Client: The target is a stress-response A/B barrel domain-containing protein, possibly just one domain of it. Where does our nanobody sit?

Consultant: Against a helical stretch and the neighbouring loops and strands. Every structure and outcome here is a computed prediction, with no binding measurements behind it.

Client: The target sequence is: MSANLSASLRHVVLFAFKDAAGADEIDAIASDFATLKNAIPAVAGFEWGTNVSPEGLNQGFTHCFTLSFRSVEDRDAYLVHPEHQRFVSTLGGLLEKSLVIDYWAQEE

The starting nanobody, our current lead, is: QVQLVESGGGLVQPRGSLRLSCAASGFTFSEYVMSWYRQAPGKEREMVSTISTSGKVTNYSDSVKGRFTISRDNAKNTVYLHMNSLKPEDTAVYYCNANSPIDSPWGQGTQVTVSS

A model of the two together, with the target as the first chain:
């Protein structure tokens, strides 16, 4: 278990799924994504959820995954990790679109 | 349109070396993690190596660690695979691809054949 003293780099991933993607397939993807926090040492923090915003502004995105990293090097190590590549390979044919934002968490 | 063109394959003796190239166009190459894959006859396509956008972070499958080196030149929109100490089990068609959660097209690949 690593102590996370400054994991302020956020990697936020939103998924919108094709109409043809089944609920079981979608649930399997979310579960599989969650396994990466344990398989990839570079991941310092992980949380996810599904959209509950009532404003109608989600633009088709239903799932949001937020990862935290201690550095750009750790974020890049995550992105090139074989378990990450395996996970990405399972997404083909199921996603309508994705949106990814990386940022350094600001004070306040 | 996205295009990926692999080249540099050929017939080589065991313990020989080859340098593969993959020319990319139709997208902002420098923004994508790039991977090399290979597919031997009758087998599933497998990941060989992956390189970060800057080129500073890499990963390799266990079967090629210490023998293959991935690199990239973002000014030329090109990713490379330097293959040393080649073995007959490295015989396959080699492909490059961008690491994207949305399907991207595959090129025709480049054949590497290591004689036994």
């Amino acid at each position: 278990m690593s102590a996370n003293l400054s994991a302020s780099l956020r990697h936020v991933v939103l998924f919108a799924f094709k109409d043809a993607a089944g609920a079981d397939e979608i649930d399997a993807i979310a579960s599989d994504f969650a396994t990466l926090k344990n398989a990839i040492p570079a991941v310092a923090g992980f949380e996810w959820g599904t959209n509950v915003s009532p404003e109608g502004l989600n633009q088709g995105f239903t799932h949001c995954f937020t990862l935290s990293f201690r550095s750009v090097e750790d974020r890049d190590a995550y992105l090139v990790h074989p378990e990450h590549q395996r996970f990405v390979s399972t997404l083909g044919g199921l996603l309508e679109k994705s949106l990814v934002i990386d940022y350094w968490a600001q004070e306040e | 349109q996205v295009q990926l063109v692999e080249s540099g394959g050929g017939l080589v003796q065991p313990r020989g070396s080859l340098r593969l190239s993959c020319a990319a166009s139709g997208f902002t190459f420098s923004e994508y993690v790039m991977s090399w894959y290979r597919q031997a006859p009758g087998k599933e396509r497998e990941m060989v190596s992956t390189i970060s956008t800057s080129g500073k972070v890499t990963n390799y499958s266990d079967s090629v660690k210490g023998r293959f080196t991935i690199s990239r030149d973002n000014a030329k929109n090109t990713v490379y695979l330097h293959m040393n100490s080649l073995k007959p089990e490295d015989t396959a068609v080699y492909y490059c691809n961008a690491n994207s959660p949305i399907d991207s097209p595959w090129g025709q690949g480049t054949q590497v054949t290591v004689s036994s």

Both chains are numbered sequentially, with no antibody scheme. The first step changes Pro101 to Ser in CDR3, where proline rests against the target's Leu91. Is the variant predicted to bind worse?

Consultant: Yes, worse. It has no reliable docking position. Serine probably offers too little nonpolar surface, and may loosen the loop.

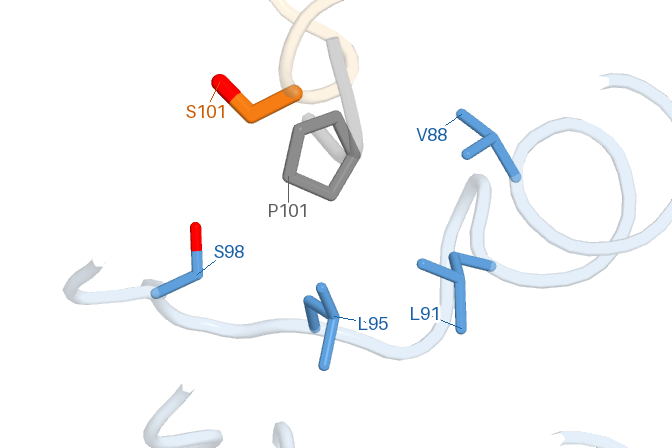
Pro101 to Ser near the target's Val88, Leu91, Leu95 and Ser98, with the old side chain gray, the new one orange and target residues blue. The close-ups each come from a single predicted structure, whose polar contacts are dashed; the text counts only contacts that most of the models share.

Client: Val33 in CDR1 touches the target's Leu79. Changing Val33 to Leu would impair predicted recognition. True?

Consultant: True, it would be impaired. Leucine reaches the target's Val80 as well as Leu79, so the contacts don't explain the loss.

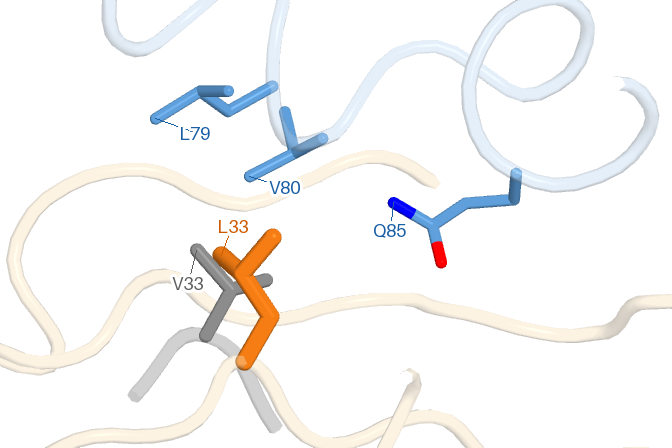
Val33 to Leu, with the target's Leu79, Val80 and Gln85.

Client: Ser52 in CDR2 lies against the target's Asp76. Does Ser52 to Val give a stronger or weaker predicted binder?

Consultant: A much weaker one, with no dependable placement. A bulkier, greasy side chain probably sits badly beside the charged aspartate.

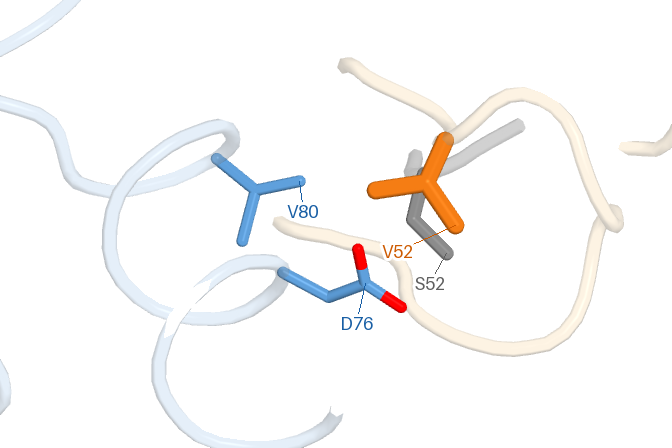
Ser52 to Val, with the target's Asp76 and Val80.

Client: Ile51 in CDR2 only grazes the target's Val80. Is Ile51 to Val expected to bind worse?

Consultant: No, about equally, so we keep isoleucine. Valine grazes Val80 too, and the missing carbon seems to matter little.

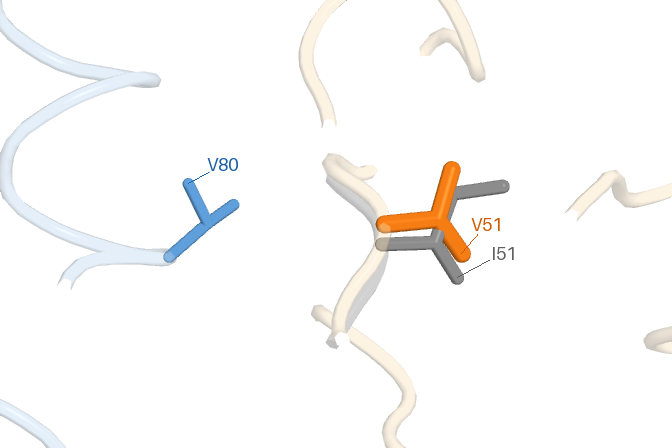
Ile51 to Val, beside the target's Val80.

Client: At that same marginal contact, Ile51 to Glu would impair modelled recognition. True?

Consultant: True, it would suffer. The faint touch on Val80 persists. This position usually faces the nanobody's core, where valine would be comfortable but a charge could unsettle CDR2.

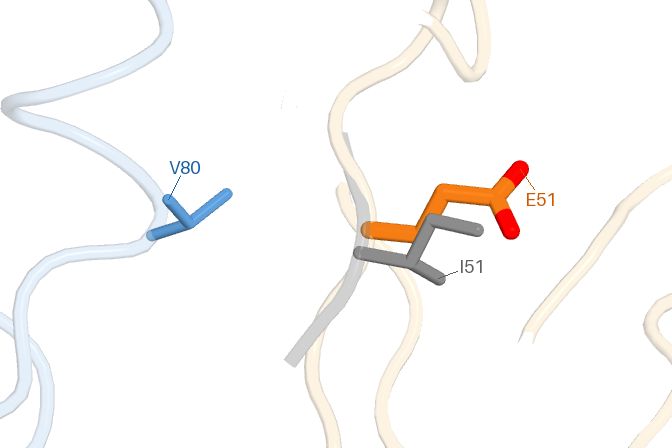
Ile51 to Glu, beside the target's Val80.

Client: Ser100 in CDR3 just brushes the target's Val88. Is Ser100 to Arg predicted to be stronger or weaker?

Consultant: Stronger, and it becomes the current lead. Arginine still only brushes Val88, but the binder's Asn99 gains a hydrogen bond to the target's His84, and its Ile102 meets the target's Glu96. The benefit may come indirectly, from how the loop settles.

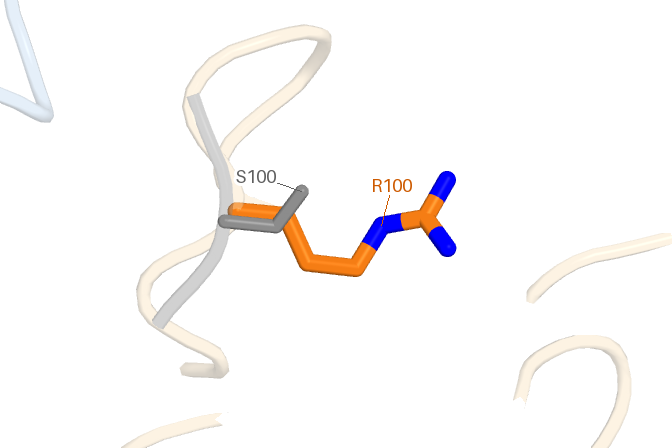
Ser100 to Arg, with no target residue close enough to draw.

Client: Pro101 now skims the target's Val88, Leu91, Gly92, Leu95 and Ser98. Is Pro101 to Arg expected to bind worse?

Consultant: Yes, worse. Arginine leans on Val88 and Leu91, and the binder's Val57 picks up the target's Ala77, but Ile102 loses Glu96. This largely hydrophobic patch probably accommodates a charge poorly.

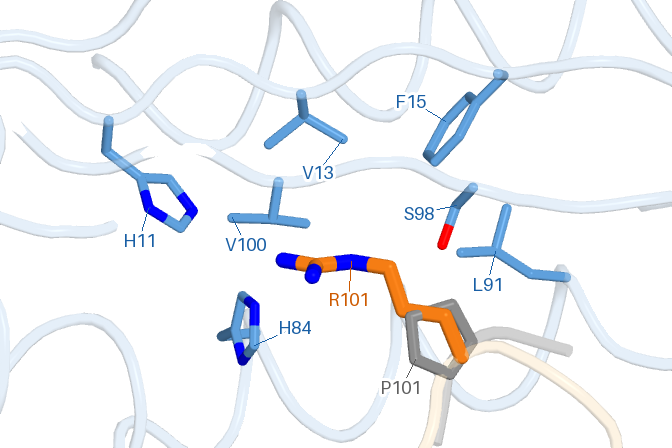
Pro101 to Arg, with target residues including Val13, Phe15, His84 and Leu91.

Client: Thr50 in CDR2 contacts the target's Val80 and Gln85. Thr50 to Gln would impair predicted recognition. True?

Consultant: True, and severely. No trustworthy arrangement of the complex emerges. There may be too little room against the helix for a longer side chain.

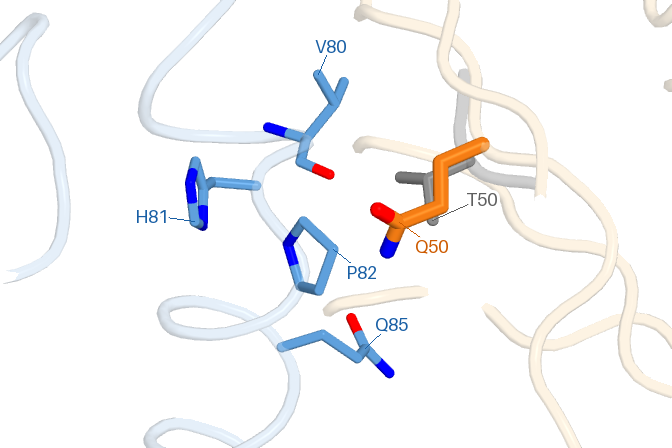
Thr50 to Gln, with the target's Val80, His81, Pro82 and Gln85.

Client: Ile102 in CDR3 rests on the target's Leu95 and Glu96. Is Ile102 to Ser a stronger or weaker binder in the model?

Consultant: A weaker one. Serine keeps no consistent hold on the target, presumably being too short and polar to cover Leu95.

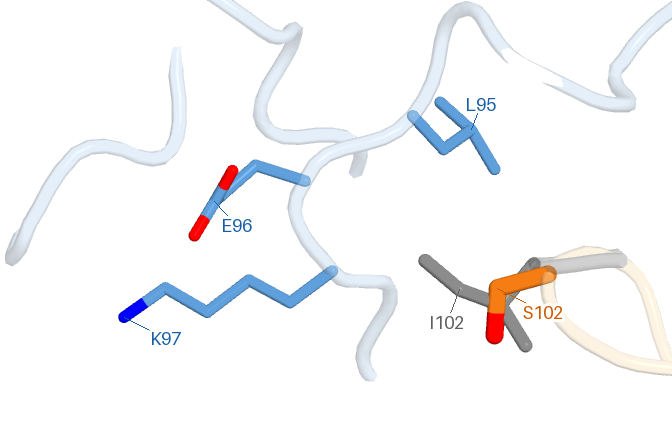
Ile102 to Ser, with the target's Leu95, Glu96 and Lys97.

Client: Pro101 still just skims the patch around the target's Val88 and Leu91. Is Pro101 to Tyr predicted to bind worse?

Consultant: No, about equally, so proline stays. The ring reaches the target's Val13, Phe15, Val88, Leu91, Leu95, Ser98 and Val100, while Ile102 loses Glu96. The cost of burying a hydroxyl may cancel the extra packing.

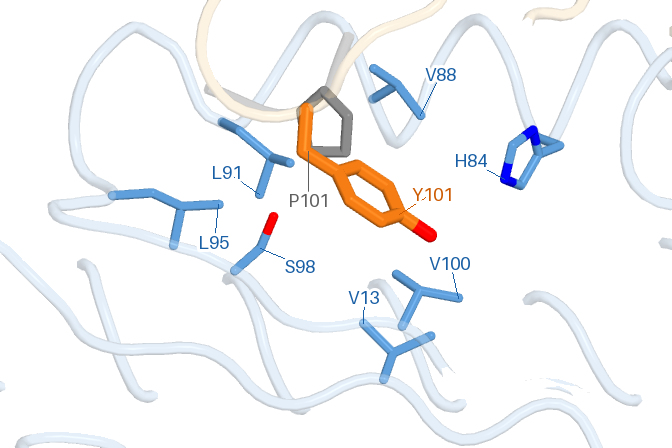
Pro101 to Tyr, with target residues including Val13, Val88, Leu91, Leu95 and Val100.

Client: Back to Thr50, against the target's Val80 and Gln85. Thr50 to Ser would impair computed recognition. True?

Consultant: Not true; it would improve greatly, and this becomes the current lead, with Arg100 retained. Serine still touches Val80 and now hydrogen-bonds to its backbone, while the binder's Val33 also reaches Val80. Shedding the methyl probably lets the helix nestle closer.

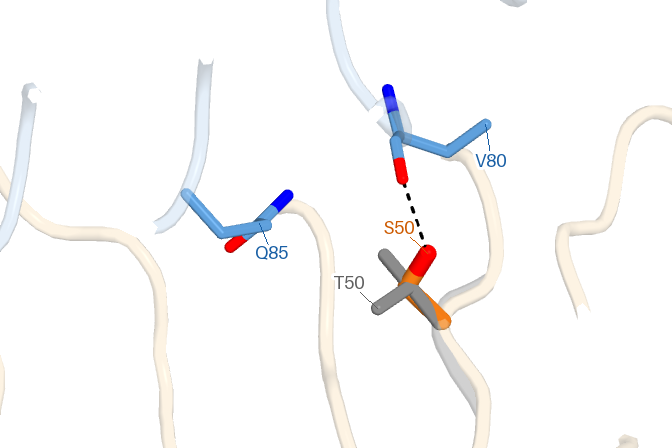
Thr50 to Ser, with the target's Val80 and Gln85.

Client: In this lead, Pro101 sits against the target's Val88. Is Pro101 to Asn predicted to be stronger or weaker?

Consultant: Weaker. Asparagine touches the target's Leu95 and hydrogen-bonds to its Ser98. Elsewhere, the binder's Met47 and Val57 gain contacts, but its Ser35 loses a hydrogen bond to the target's Gln85 and its Asn59 leaves the target's Pro82. A polar amide seems a poor match for this greasy patch.

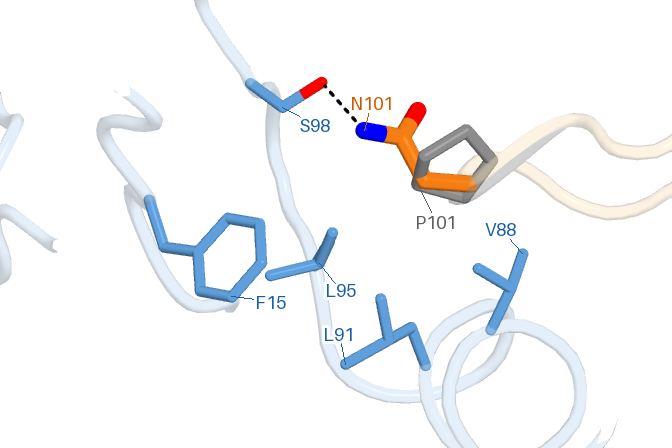
Pro101 to Asn, with the target's Phe15, Val88, Leu91, Leu95 and Ser98.

Client: Ser50 touches the target's Val80 and bonds to its backbone. Is Ser50 to Asn expected to bind worse?

Consultant: Yes, far worse. Asparagine keeps both interactions and adds a hydrogen bond to Gln85, and Asn59 bonds to the Val80 backbone. Yet Met47 loses Pro82, and Asn59 loses its packing against Val80 and Pro82. The larger residue apparently disturbs a close fit that extra hydrogen bonds cannot replace.

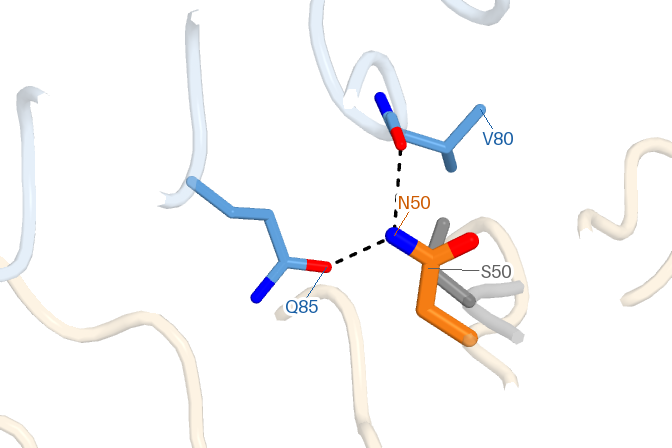
Ser50 to Asn, with the target's Val80 and Gln85.

Client: Ser52 still meets the target's Asp76. Ser52 to Leu would impair predicted recognition. True?

Consultant: True, badly. Leucine touches Asp76, Leu79 and Val80, and Met47 and Ile102 gain contacts. However, Val33 loses Val80, Ser35 its bond to Gln85, and Asn59 its contact with Pro82. As with valine, nonpolar bulk here probably upsets the seating.

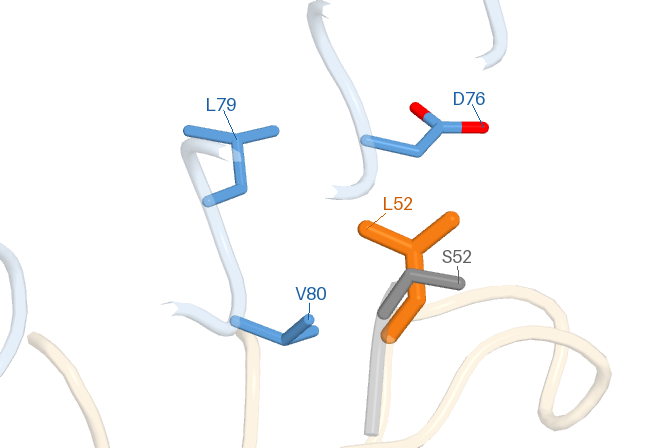
Ser52 to Leu, with the target's Asp76, Leu79 and Val80.

Client: With proline against the target's Val88, does Pro101 to Ile give a stronger or weaker modelled binder?

Consultant: A far weaker one. Isoleucine finds no lasting contact, and Asn99 loses Val88, though Val57 gains Ala77. Hydrophobicity alone seems insufficient; branching next to the backbone may not suit this loop.

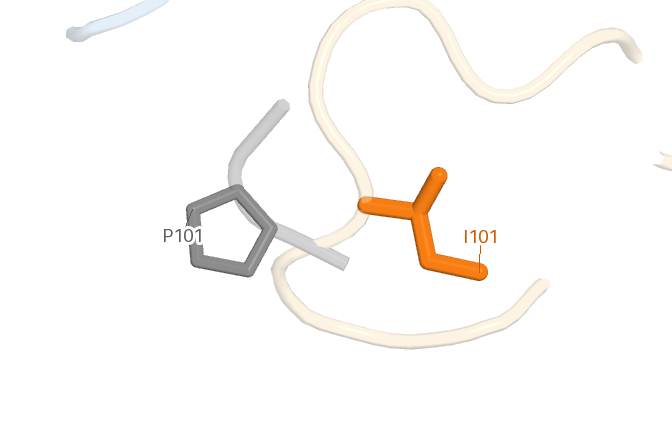
Pro101 to Ile, with the old binder laid onto the new pose and no target residue close enough to draw.

Client: Val57 in CDR2 touches the target's Asp76. Is Val57 to Trp predicted to bind worse?

Consultant: Yes, much worse. The binder's position becomes uncertain, probably because the large ring cannot fit against the helix.

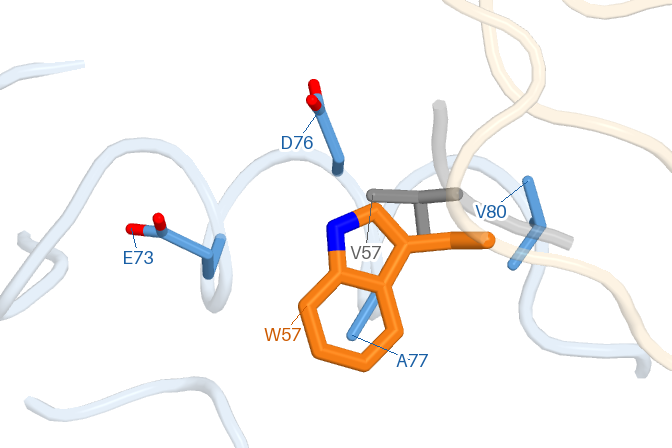
Val57 to Trp, with the target's Glu73, Asp76, Ala77 and Val80.

Client: Again at the proline beside the target's Val88: Pro101 to Phe would impair predicted recognition. True?

Consultant: Not true; it would improve, and Phe101 joins Ser50 and Arg100 in the current lead. The ring nestles among the target's Val13, Phe15, Val88, Leu91, Leu95 and Ser98. Val57 gains Ala77 and Ile102 gains the target's Lys97, while Asn59 loses Pro82. Phenylalanine plausibly fills the pocket without burying a hydroxyl, although tyrosine's step came before Ser50, so the comparison is imperfect.

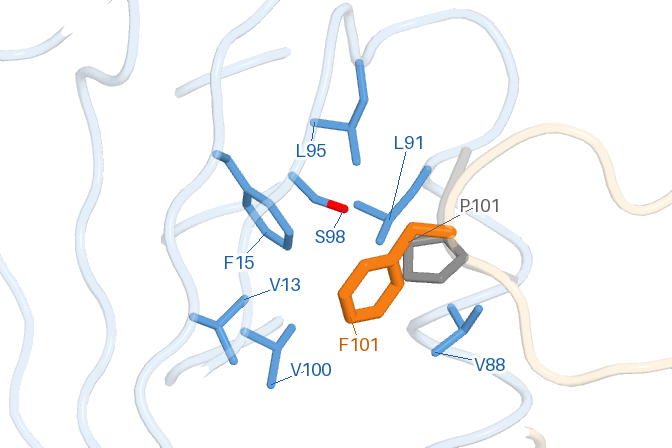
Pro101 to Phe, with target residues including Val13, Phe15, Val88, Leu91 and Leu95.

Client: Ser50 retains its contact and backbone bond with the target's Val80. Is Ser50 to Tyr expected to be stronger or weaker?

Consultant: Far weaker, with no convincing bound position. Like glutamine and asparagine, tyrosine is probably too big here.

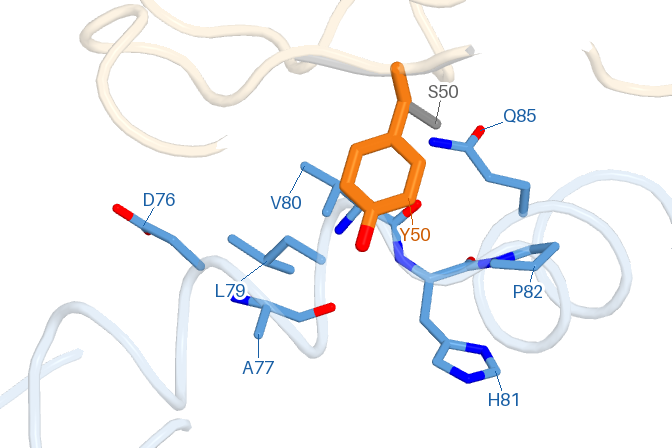
Ser50 to Tyr, laid onto the earlier design's pose, with target residues including Leu79, Val80, Pro82 and Gln85.

Client: Ile102 now lies against the target's Leu95 and Lys97. Is Ile102 to Phe predicted to bind worse?

Consultant: Yes, worse. The ring keeps both contacts and adds Glu96, so lost contacts aren't the explanation. This partly charged edge may simply suit isoleucine's shape better.

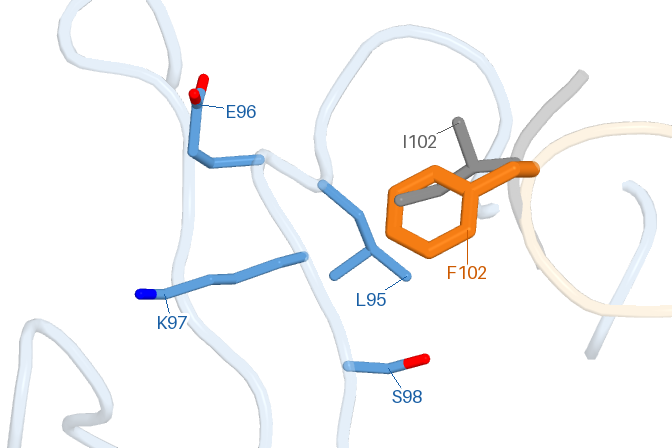
Ile102 to Phe, with the target's Leu95, Glu96, Lys97 and Ser98.

Client: Which design is best overall?

Consultant: The one combining Thr50 to Ser, Ser100 to Arg and Pro101 to Phe. It is predicted to bind far better than the start, with a confidently modelled interface.

Its sequence is: QVQLVESGGGLVQPRGSLRLSCAASGFTFSEYVMSWYRQAPGKEREMVSSISTSGKVTNYSDSVKGRFTISRDNAKNTVYLHMNSLKPEDTAVYYCNANRFIDSPWGQGTQVTVSS

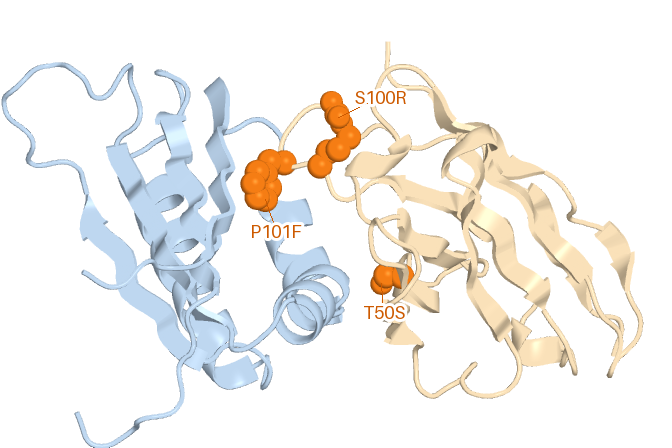
The final complex, with the target pale blue, the binder pale orange and the side chains that differ from the start as orange spheres.

Client: So what does this target want from a binder?

Consultant: The predictions favor a close fit along the helix from the target's Asp76 to Val80. That means serine at binder position 50, bonded to the Val80 backbone, serine at 52 beside Asp76, and compact valines at 33 and 57. Position 51 does best staying hydrophobic. Nearby, the binder's Met47 covers the target's Pro82, its Ser35 and Tyr37 hydrogen-bond to Gln85, and its Asn99 bonds to His84, though no step changes these.

In CDR3, they favor phenylalanine at 101 for the pocket lined by the target's Val13, Phe15, Val88, Leu91 and Leu95, isoleucine at 102 against Leu95 and Lys97, and arginine at 100, whose help looks indirect.

They disfavor added bulk at 33, 50, 52 and 57, glutamate at 51, small polar, charged or beta-branched residues at 101, and serine or phenylalanine at 102. Extra contacts alone are a poor guide, especially when they displace the packing around the target's Val80 and Pro82.